The target is the USP8_dimer domain-containing protein from Panagrellus redivivus.

Target sequence: MPLIKVCQSLDSLYNIAMAYLTEKDIEKAFGYFLRFVDAVVEQLPKHPNYSSITPEYNDKLCRRTIHAISTAEKLKTEIFKSYCS

Starting antibody Fv, numbered sequentially along each chain: VH: EVQLQESGPSLVKPSQTLSLTCSVTGDSMTRNFWSWIRKFPGNKLEYMGYIMNPGRTYYHPSLKSRISITRDTSKNQHYLQLSSVTTEDTATYYCANIALTYWGEGTLVTVSA VL: DIVLTQSPATLSVTPGDSVSLSCRASQSVNEYLHWYQQKSHESPRLLIKYASERMSGIPSRFSGSGSGTDFTLSINSVETEDFGMYFCQQDNKLPFTFGGGTKLEIK

A model of the two together, with the target as the first chain:
Amino acid sequence: MPLIKVCQSLDSLYNIAMAYLTEKDIEKAFGYFLRFVDAVVEQLPKHPNYSSITPEYNDKLCRRTIHAISTAEKLKTEIFKSYCS
Amino acid sequence: EVQLQESGPSLVKPSQTLSLTCSVTGDSMTRNFWSWIRKFPGNKLEYMGYIMNPGRTYYHPSLKSRISITRDTSKNQHYLQLSSVTTEDTATYYCANIALTYWGEGTLVTVSA
Amino acid sequence: DIVLTQSPATLSVTPGDSVSLSCRASQSVNEYLHWYQQKSHESPRLLIKYASERMSGIPSRFSGSGSGTDFTLSINSVETEDFGMYFCQQDNKLPFTFGGGTKLEIK
């Protein structure tokens, strides 16, 4: 799969997670944020053309990854409370 | 609730390697995503770098020849090594999660002959 | 590197006063600007994420505003526990950077 298609898929994952967050579907938002983080952190660095990622896009990935992690931690707490109460 | 605690020597001689351990307790999805930050005398904060999952790191360009961040998931620990230190590396060192939401207590490391 | 310039360097106020702390970025950081409080002998405490999102447990007298290059942390009716250092931090672009801080002190 070409690198540009992988990047488009990453953008889509993040946008889907944000859409579910806006609609307050916290379980789906949580799942898509985790899929995004895994794709950026675990999968993307294995791409043969990973080194071709521009500094600007890498900055975007980094800030979105941090946001996804921070939001997923918050959502995990909210989901846990809904099951335990 | 995540708790972080730095440990290591408080005094290091110039040209030696500064080595710190961050011990993490509590449950967090960020247990593989850690940062090191230092605060110089005079209240200047510097983001030193991060580790995301084994094998992916970022280091501040000014430090990249001297810094190593590693982790041991079985011990819930991550480590900072800074080689060839000078007195200008004297600072309080913090570990934190990558989002900088949870911070350790910080440890003062003095570099002095 | 993105330079974050905080002003003023020091604010001397009486409890009950309302204050605004400024953080200006050398280039746009969009909304990726965060505010921390650090009291003597403590680690930094996150107050505001993404310019305006107050963290859980942070008193409502703290608020943040701005986007792009100009950001403000406001403290309405300063309380005695609010004195200390305040830092802005950006994670829009690597390397992540902090402002030089504003010291909030009793008059």

All structures and binding effects here are computed predictions, not experimental findings.

Modelling VL Phe96→Lys suggests much poorer binding than the starting design. In CDR-L3, the phenylalanine rests against target Cys62 and Ile66. The variant cannot be placed reliably on the target, so its contacts are unknown, but a charged side chain probably suits this nonpolar patch badly.

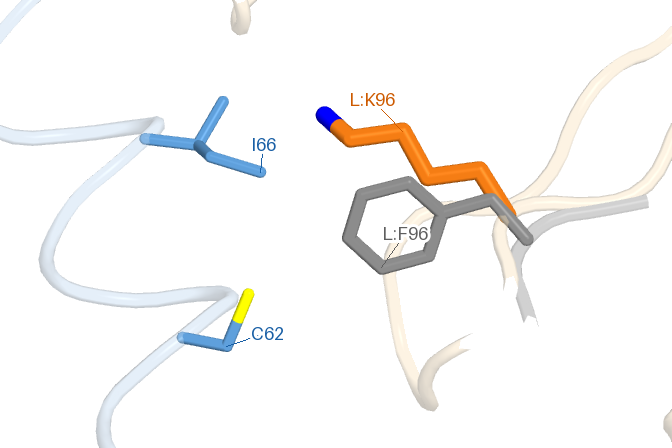
VL Phe96→Lys laid onto the earlier pose by target Cys62 and Ile66, with the old side chain gray, the new one orange and target residues blue. Here and below, any dashes link polar atoms that lie close in one sampled model; the text follows the consensus of the predictions, so the two can differ.

If VH Ile98→Val + VL Tyr50→Val is engineered into the starting design, the target is expected to find it a looser partner. VH Val98 still meets target Ile66, but VL Val50 does not sustain the tyrosine's contact with target His67. The hydrogen bond from VH Thr30 to target Glu73 also goes. Either shortened side chain could be responsible.

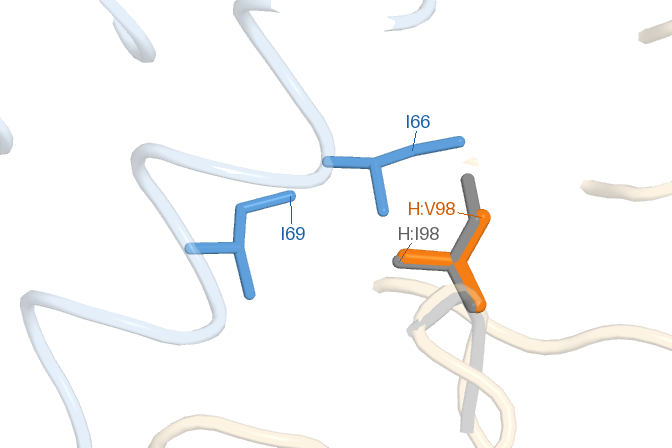
VH Ile98→Val beside target Ile66 and Ile69.

With VL Tyr50→Ser + VL Phe96→Met, the binder is predicted to bind far more weakly than the starting design. The serine hardly reaches target His67, and the methionine keeps target Ile66 but loses Cys62. Removing two aromatic rings plausibly thins the VL packing, although their separate costs are unknown.

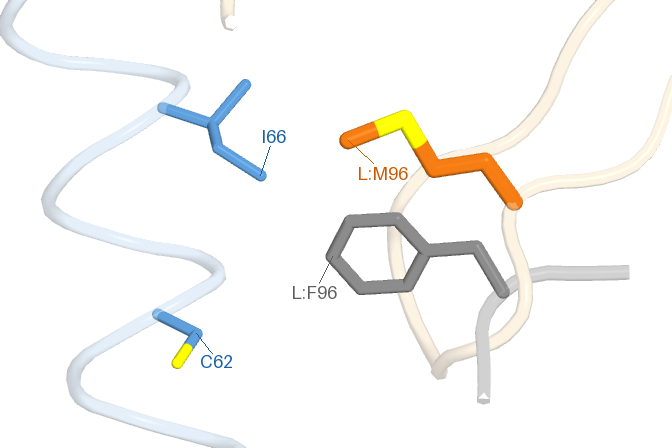
VL Phe96→Met beside target Cys62 and Ile66.

Relative to the starting design, VH Met29→Ile + VH Thr30→Ile makes the predicted interaction stronger. In CDR-H1, Ile30 gives up the threonine's hydrogen bond to target Glu73 but still lies against that residue and Ile69. It also takes over target Leu34 and Ala72 from VH Met29 and reaches target Phe30, while VH Ile29 meets target Lys76. Better coverage of this largely hydrophobic patch may explain the gain, though neither mutation is isolated. Both are carried forward.

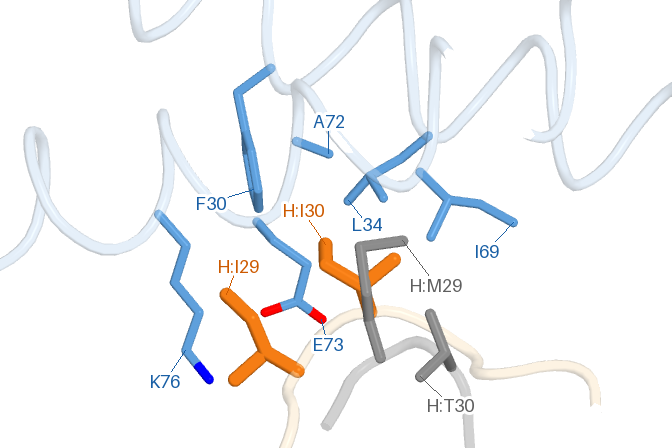
VH Met29→Ile + VH Thr30→Ile near target Phe30, Leu34, Ala72 and Glu73, with the old binder laid onto the new pose.

Predicted affinity increases following VH Asn53→Ser, with the best design so far as reference. Either side chain at this CDR-H2 position hydrogen-bonds to the backbone of target Val41. The smaller serine may let the loop settle closer, since VH Arg56 gains packing against target Val40 and a hydrogen bond to target Asn58. The serine is kept.

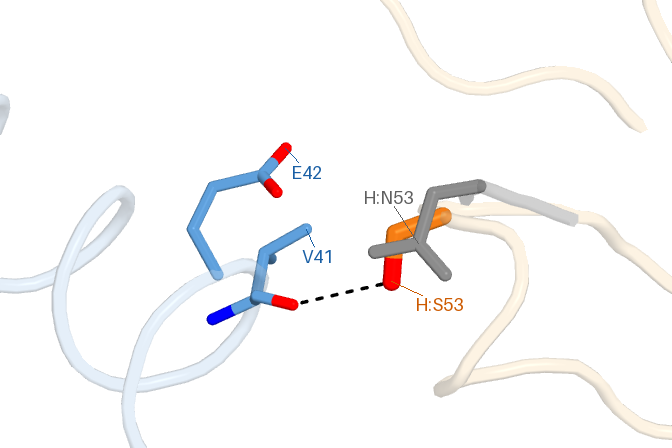
VH Asn53→Ser beside target Val41 and Glu42.

Modelling VH Arg56→His + VL Tyr50→Arg suggests poorer binding than the best design so far. The histidine rests on target Pro45, without the arginine's contact with target Val40 or its hydrogen bonds to target Tyr50 and Asn58. VL Arg50 adds a hydrogen bond to target His67. Lost reach in CDR-H2 may outweigh that addition, but the pairing leaves the cause open.

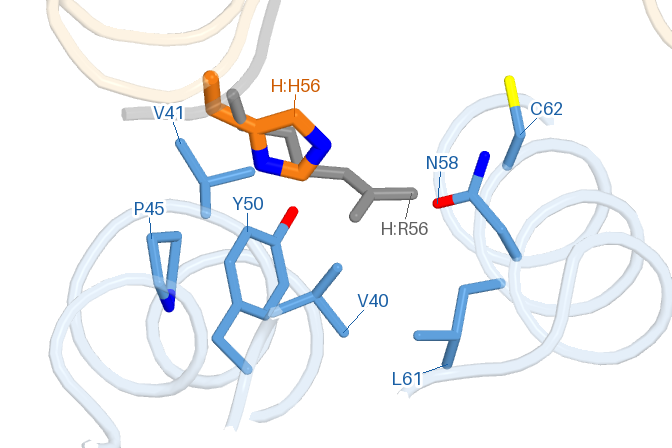
VH Arg56→His among target Val40, Pro45, Tyr50 and Asn58.

If VH Tyr50→Arg is built into the best design so far, the target is expected to find it a much looser partner. This CDR-H2 tyrosine sits against target Cys62, which the arginine only grazes, and nearby VH Met52 loses target Thr65. A flexible, charged chain seems a poor substitute for the flat ring.

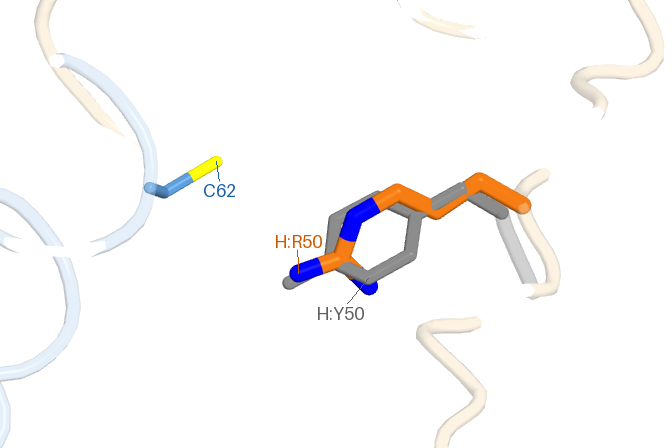
VH Tyr50→Arg beside target Cys62.

The VH Ser53→Tyr variant is predicted to bind far more weakly than the best design so far. The ring lies against target Val41 and Glu42, but the hydrogen bond to the Val41 backbone disappears. Given that serine also outperforms asparagine, the site appears to favor a small side chain.

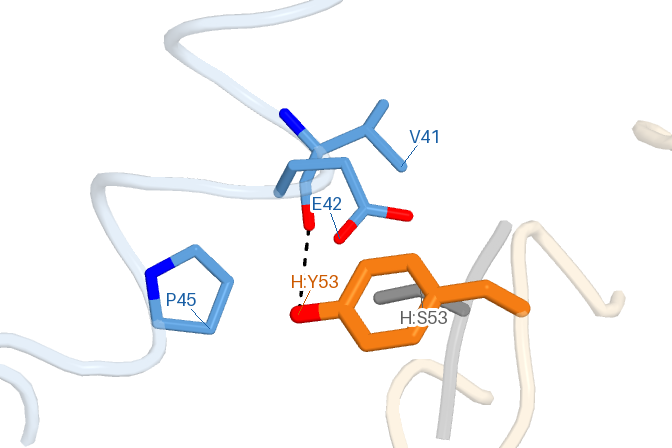
VH Ser53→Tyr beside target Val41, Glu42 and Pro45.

Relative to the best design so far, VH Ile29→Pro makes the modelled interaction stronger. Both residues merely brush target Glu73, so the benefit is probably indirect, perhaps through proline restricting the shape of CDR-H1. VH Arg31 gains contact with target Ile69. VH Arg56 now hydrogen-bonds to the backbone of target Val40 and Val41 instead of Asn58, while VH Ser53 loses its bond to Val41. The proline is carried forward.

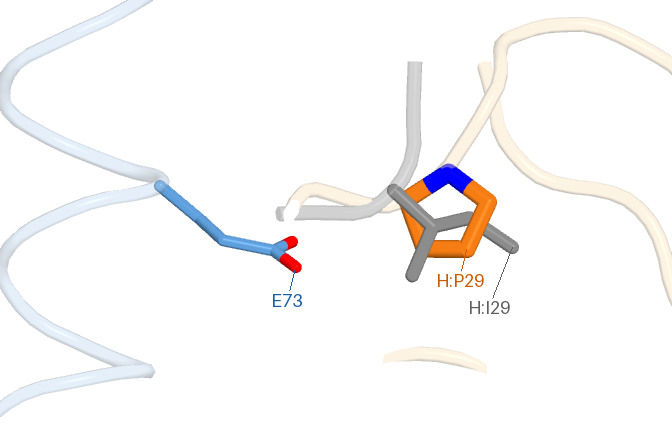
VH Ile29→Pro beside target Glu73.

Computed affinity falls far below that of the best design so far following VH Ile30→Ser + VL Asp91→Leu. The serine hydrogen-bonds to target Glu73 but gives up the isoleucine's packing across target Phe30, Leu34, Ala72, Glu73 and Lys76. VL Leu91, like the aspartate, scarcely meets target Arg63 and Ile66. The lost packing is the visible cost, but the VL mutation may matter too.

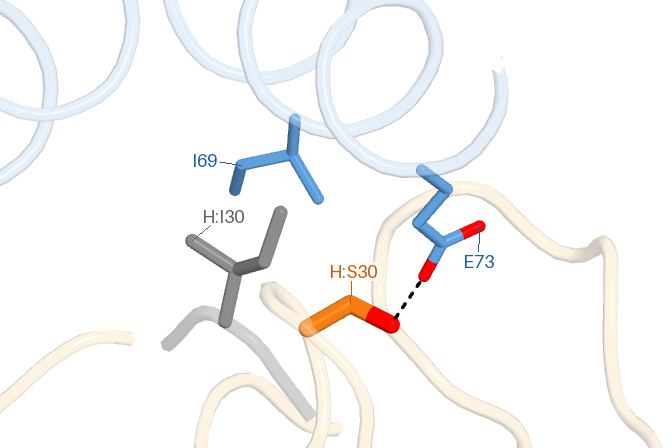
VH Ile30→Ser near target Ile69 and Glu73, with the old binder laid onto the new pose.

Modelling VH Ser28→Asn suggests essentially unchanged binding. Both small polar residues sit in CDR-H1 at the rim of the interface and only skim target Lys76, which may explain the tolerance. The best design so far keeps its serine.

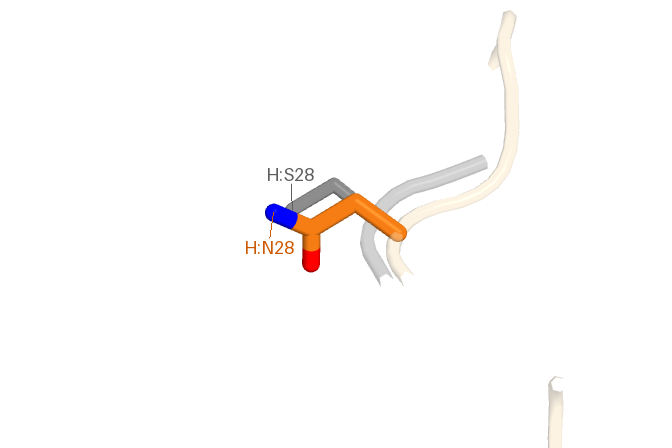
VH Ser28→Asn, with no target residue close enough to be drawn.

If VL Tyr32→Ile is introduced, the target is expected to find the binder a much looser partner than the best design so far. Either CDR-L1 residue contacts target Arg63, but backbone hydrogen bonds are lost between VL Leu94 and target Asp59 and between VH Arg56 and target Val41. A broad aromatic face may support the target arginine better than a branched aliphatic group does.

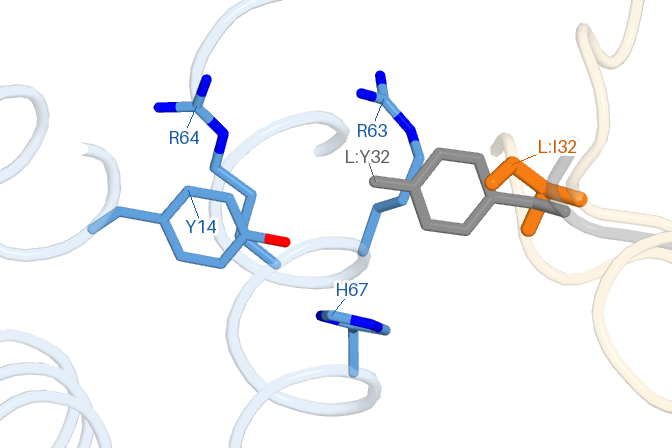
VL Tyr32→Ile among target Tyr14, Arg63, Arg64 and His67.

With VH Ile98→Phe, the binder is predicted to bind more weakly than the best design so far. This CDR-H3 residue extends its contact from target Ile66 to Cys62 and Thr65, yet VH Arg56 loses its bonds to the backbone of target Val40 and Val41. Extra bulk in the middle of the interface may disturb the fit elsewhere.

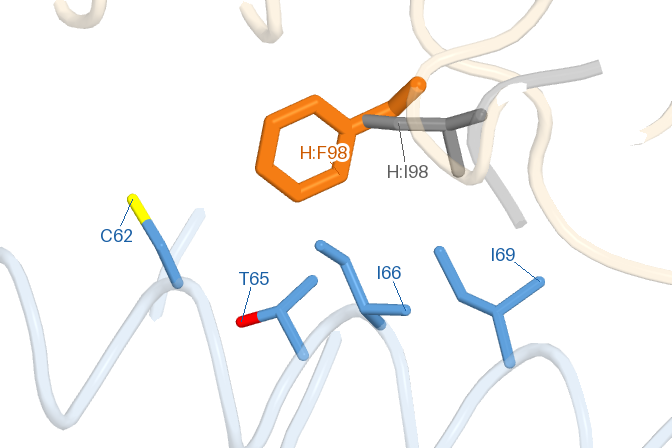
VH Ile98→Phe among target Cys62, Thr65, Ile66 and Ile69.

Relative to the best design so far, VH Pro29→Val makes the predicted interaction much weaker. Valine touches the target more than proline does, resting on Glu73 and forming a backbone hydrogen bond to Lys76. However, VH Ile30 loses target Lys76 and VH Arg31 loses target Ile69. This supports the inference that proline helps by positioning its neighbors.

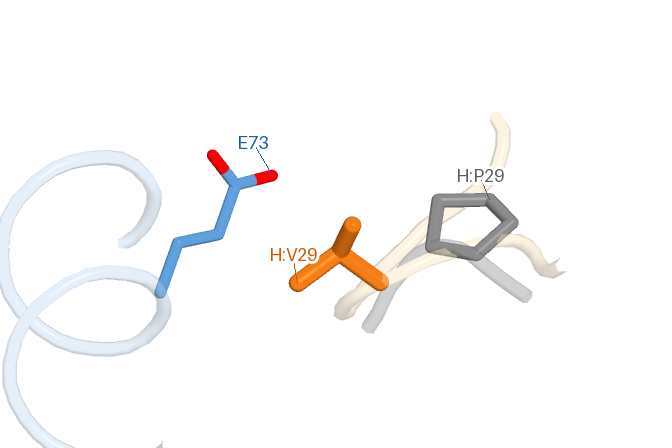
VH Pro29→Val beside target Glu73.

Predicted affinity decreases sharply following VL Asp91→Pro, with the best design so far as reference. Neither residue has more than marginal contact with the target, but adjacent VL Asn92 loses a hydrogen bond to target Arg63. Proline may distort CDR-L3, and it removes a negative charge that could complement that arginine.

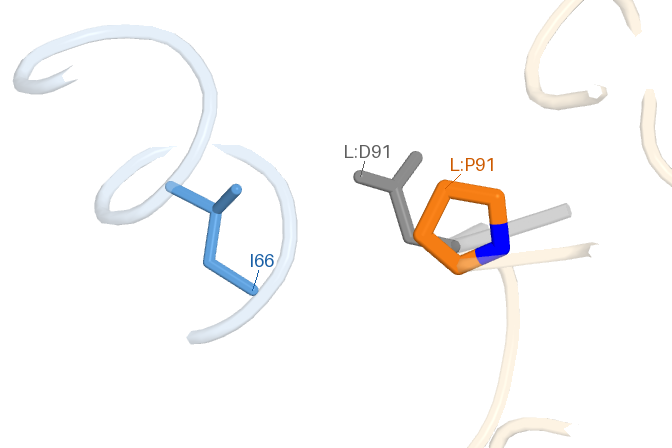
VL Asp91→Pro beside target Ile66.

Modelling VL Asp91→Tyr suggests much poorer binding than the best design so far. The ring packs against target Arg63 and Ile66, which the aspartate hardly reaches, while VH Arg56 loses its bonds to the target backbone. Leucine, proline and tyrosine all appear here in much weaker predicted binders, so the aspartate's charge or its role in the loop may matter. Its direct contacts do not explain the result.

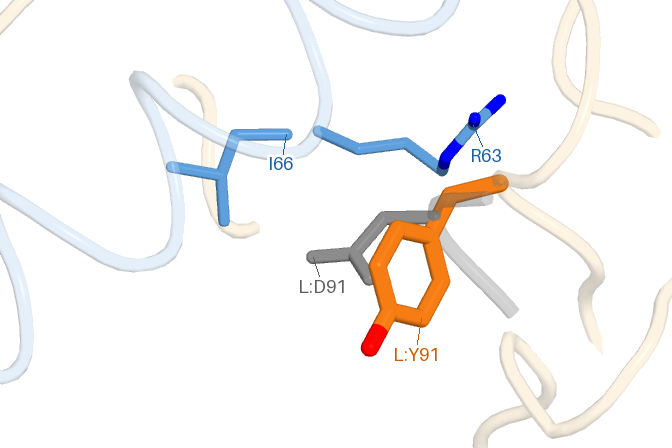
VL Asp91→Tyr beside target Arg63 and Ile66.

If VH Arg31→Lys + VL Leu94→Lys is engineered into the best design so far, the target is expected to find it a looser partner. VH Lys31 preserves the salt bridge with target Asp38 but shifts its packing from target Ile69 to Val37. VL Lys94 meets target Cys62 and lacks the leucine's backbone hydrogen bond to target Asp59. Either mutation could carry the cost.

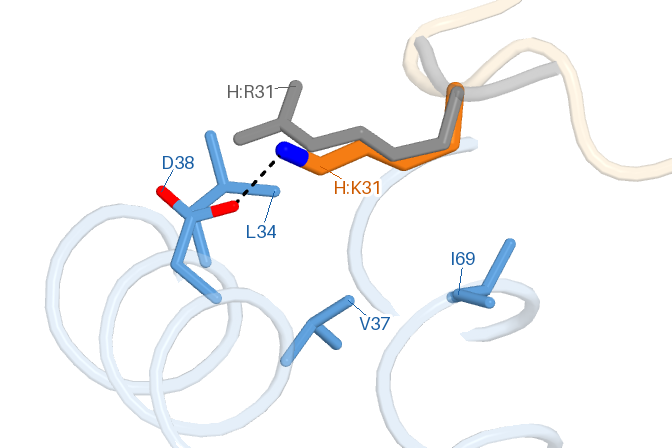
VH Arg31→Lys among target Leu34, Val37, Asp38 and Ile69.

The VH Phe33→Trp variant is predicted to bind far more weakly than the best design so far. Both CDR-H1 rings contact target Val37, Val41 and Ile69, but with tryptophan VH Ile30 loses target Lys76 and VH Arg31 loses target Ile69. The larger indole probably crowds a site that phenylalanine already fills.

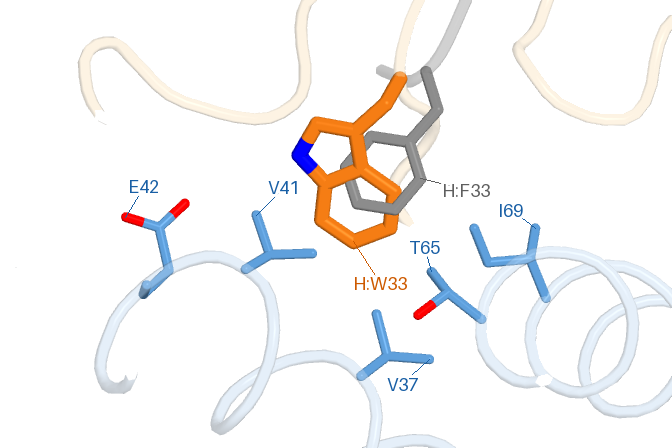
VH Phe33→Trp among target Val37, Val41, Thr65 and Ile69.

The best design overall differs from the start by VH Met29→Pro + VH Thr30→Ile + VH Asn53→Ser. It is predicted to bind far better than the starting design, and its interface is modelled with confidence.

Final sequence: VH: EVQLQESGPSLVKPSQTLSLTCSVTGDSPIRNFWSWIRKFPGNKLEYMGYIMSPGRTYYHPSLKSRISITRDTSKNQHYLQLSSVTTEDTATYYCANIALTYWGEGTLVTVSA VL: DIVLTQSPATLSVTPGDSVSLSCRASQSVNEYLHWYQQKSHESPRLLIKYASERMSGIPSRFSGSGSGTDFTLSINSVETEDFGMYFCQQDNKLPFTFGGGTKLEIK

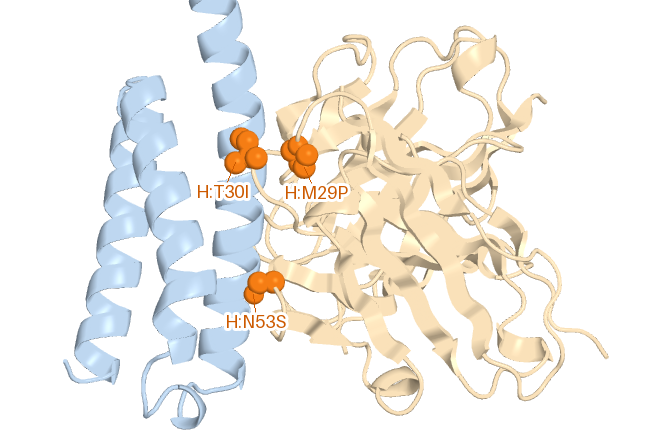
The final complex, with the target pale blue, the binder pale orange and the side chains that differ from the start as orange spheres.

Against this helical surface, the predictions favor closely fitted nonpolar side chains. VH Ile30 covers the patch around target Phe30, Leu34 and Ala72, while VH Phe33 and VH Met52 share the area around target Val41. VH Tyr50, VH Ile98 and VL Phe96 together cover target Cys62 and Ile66. Around them, aromatic VL Tyr32 and VL Tyr50 face target Arg63 and His67, respectively.

The favored polar contacts come from long, basic VH Arg31 at target Asp38, from VH Arg56 at the backbone of target Val40 and Val41, and from VL residues 92 to 94 at target Asp59 and Arg63. Positions with little direct contact also count: the predictions prefer proline at VH 29, a small serine at VH 53 and aspartate at VL 91. They disfavor positive charge in place of the rings at VH 50 and VL 96, loss of the ring at VL 32, and extra bulk at VH 33, 53 or 98, even where the larger residue touches more of the target.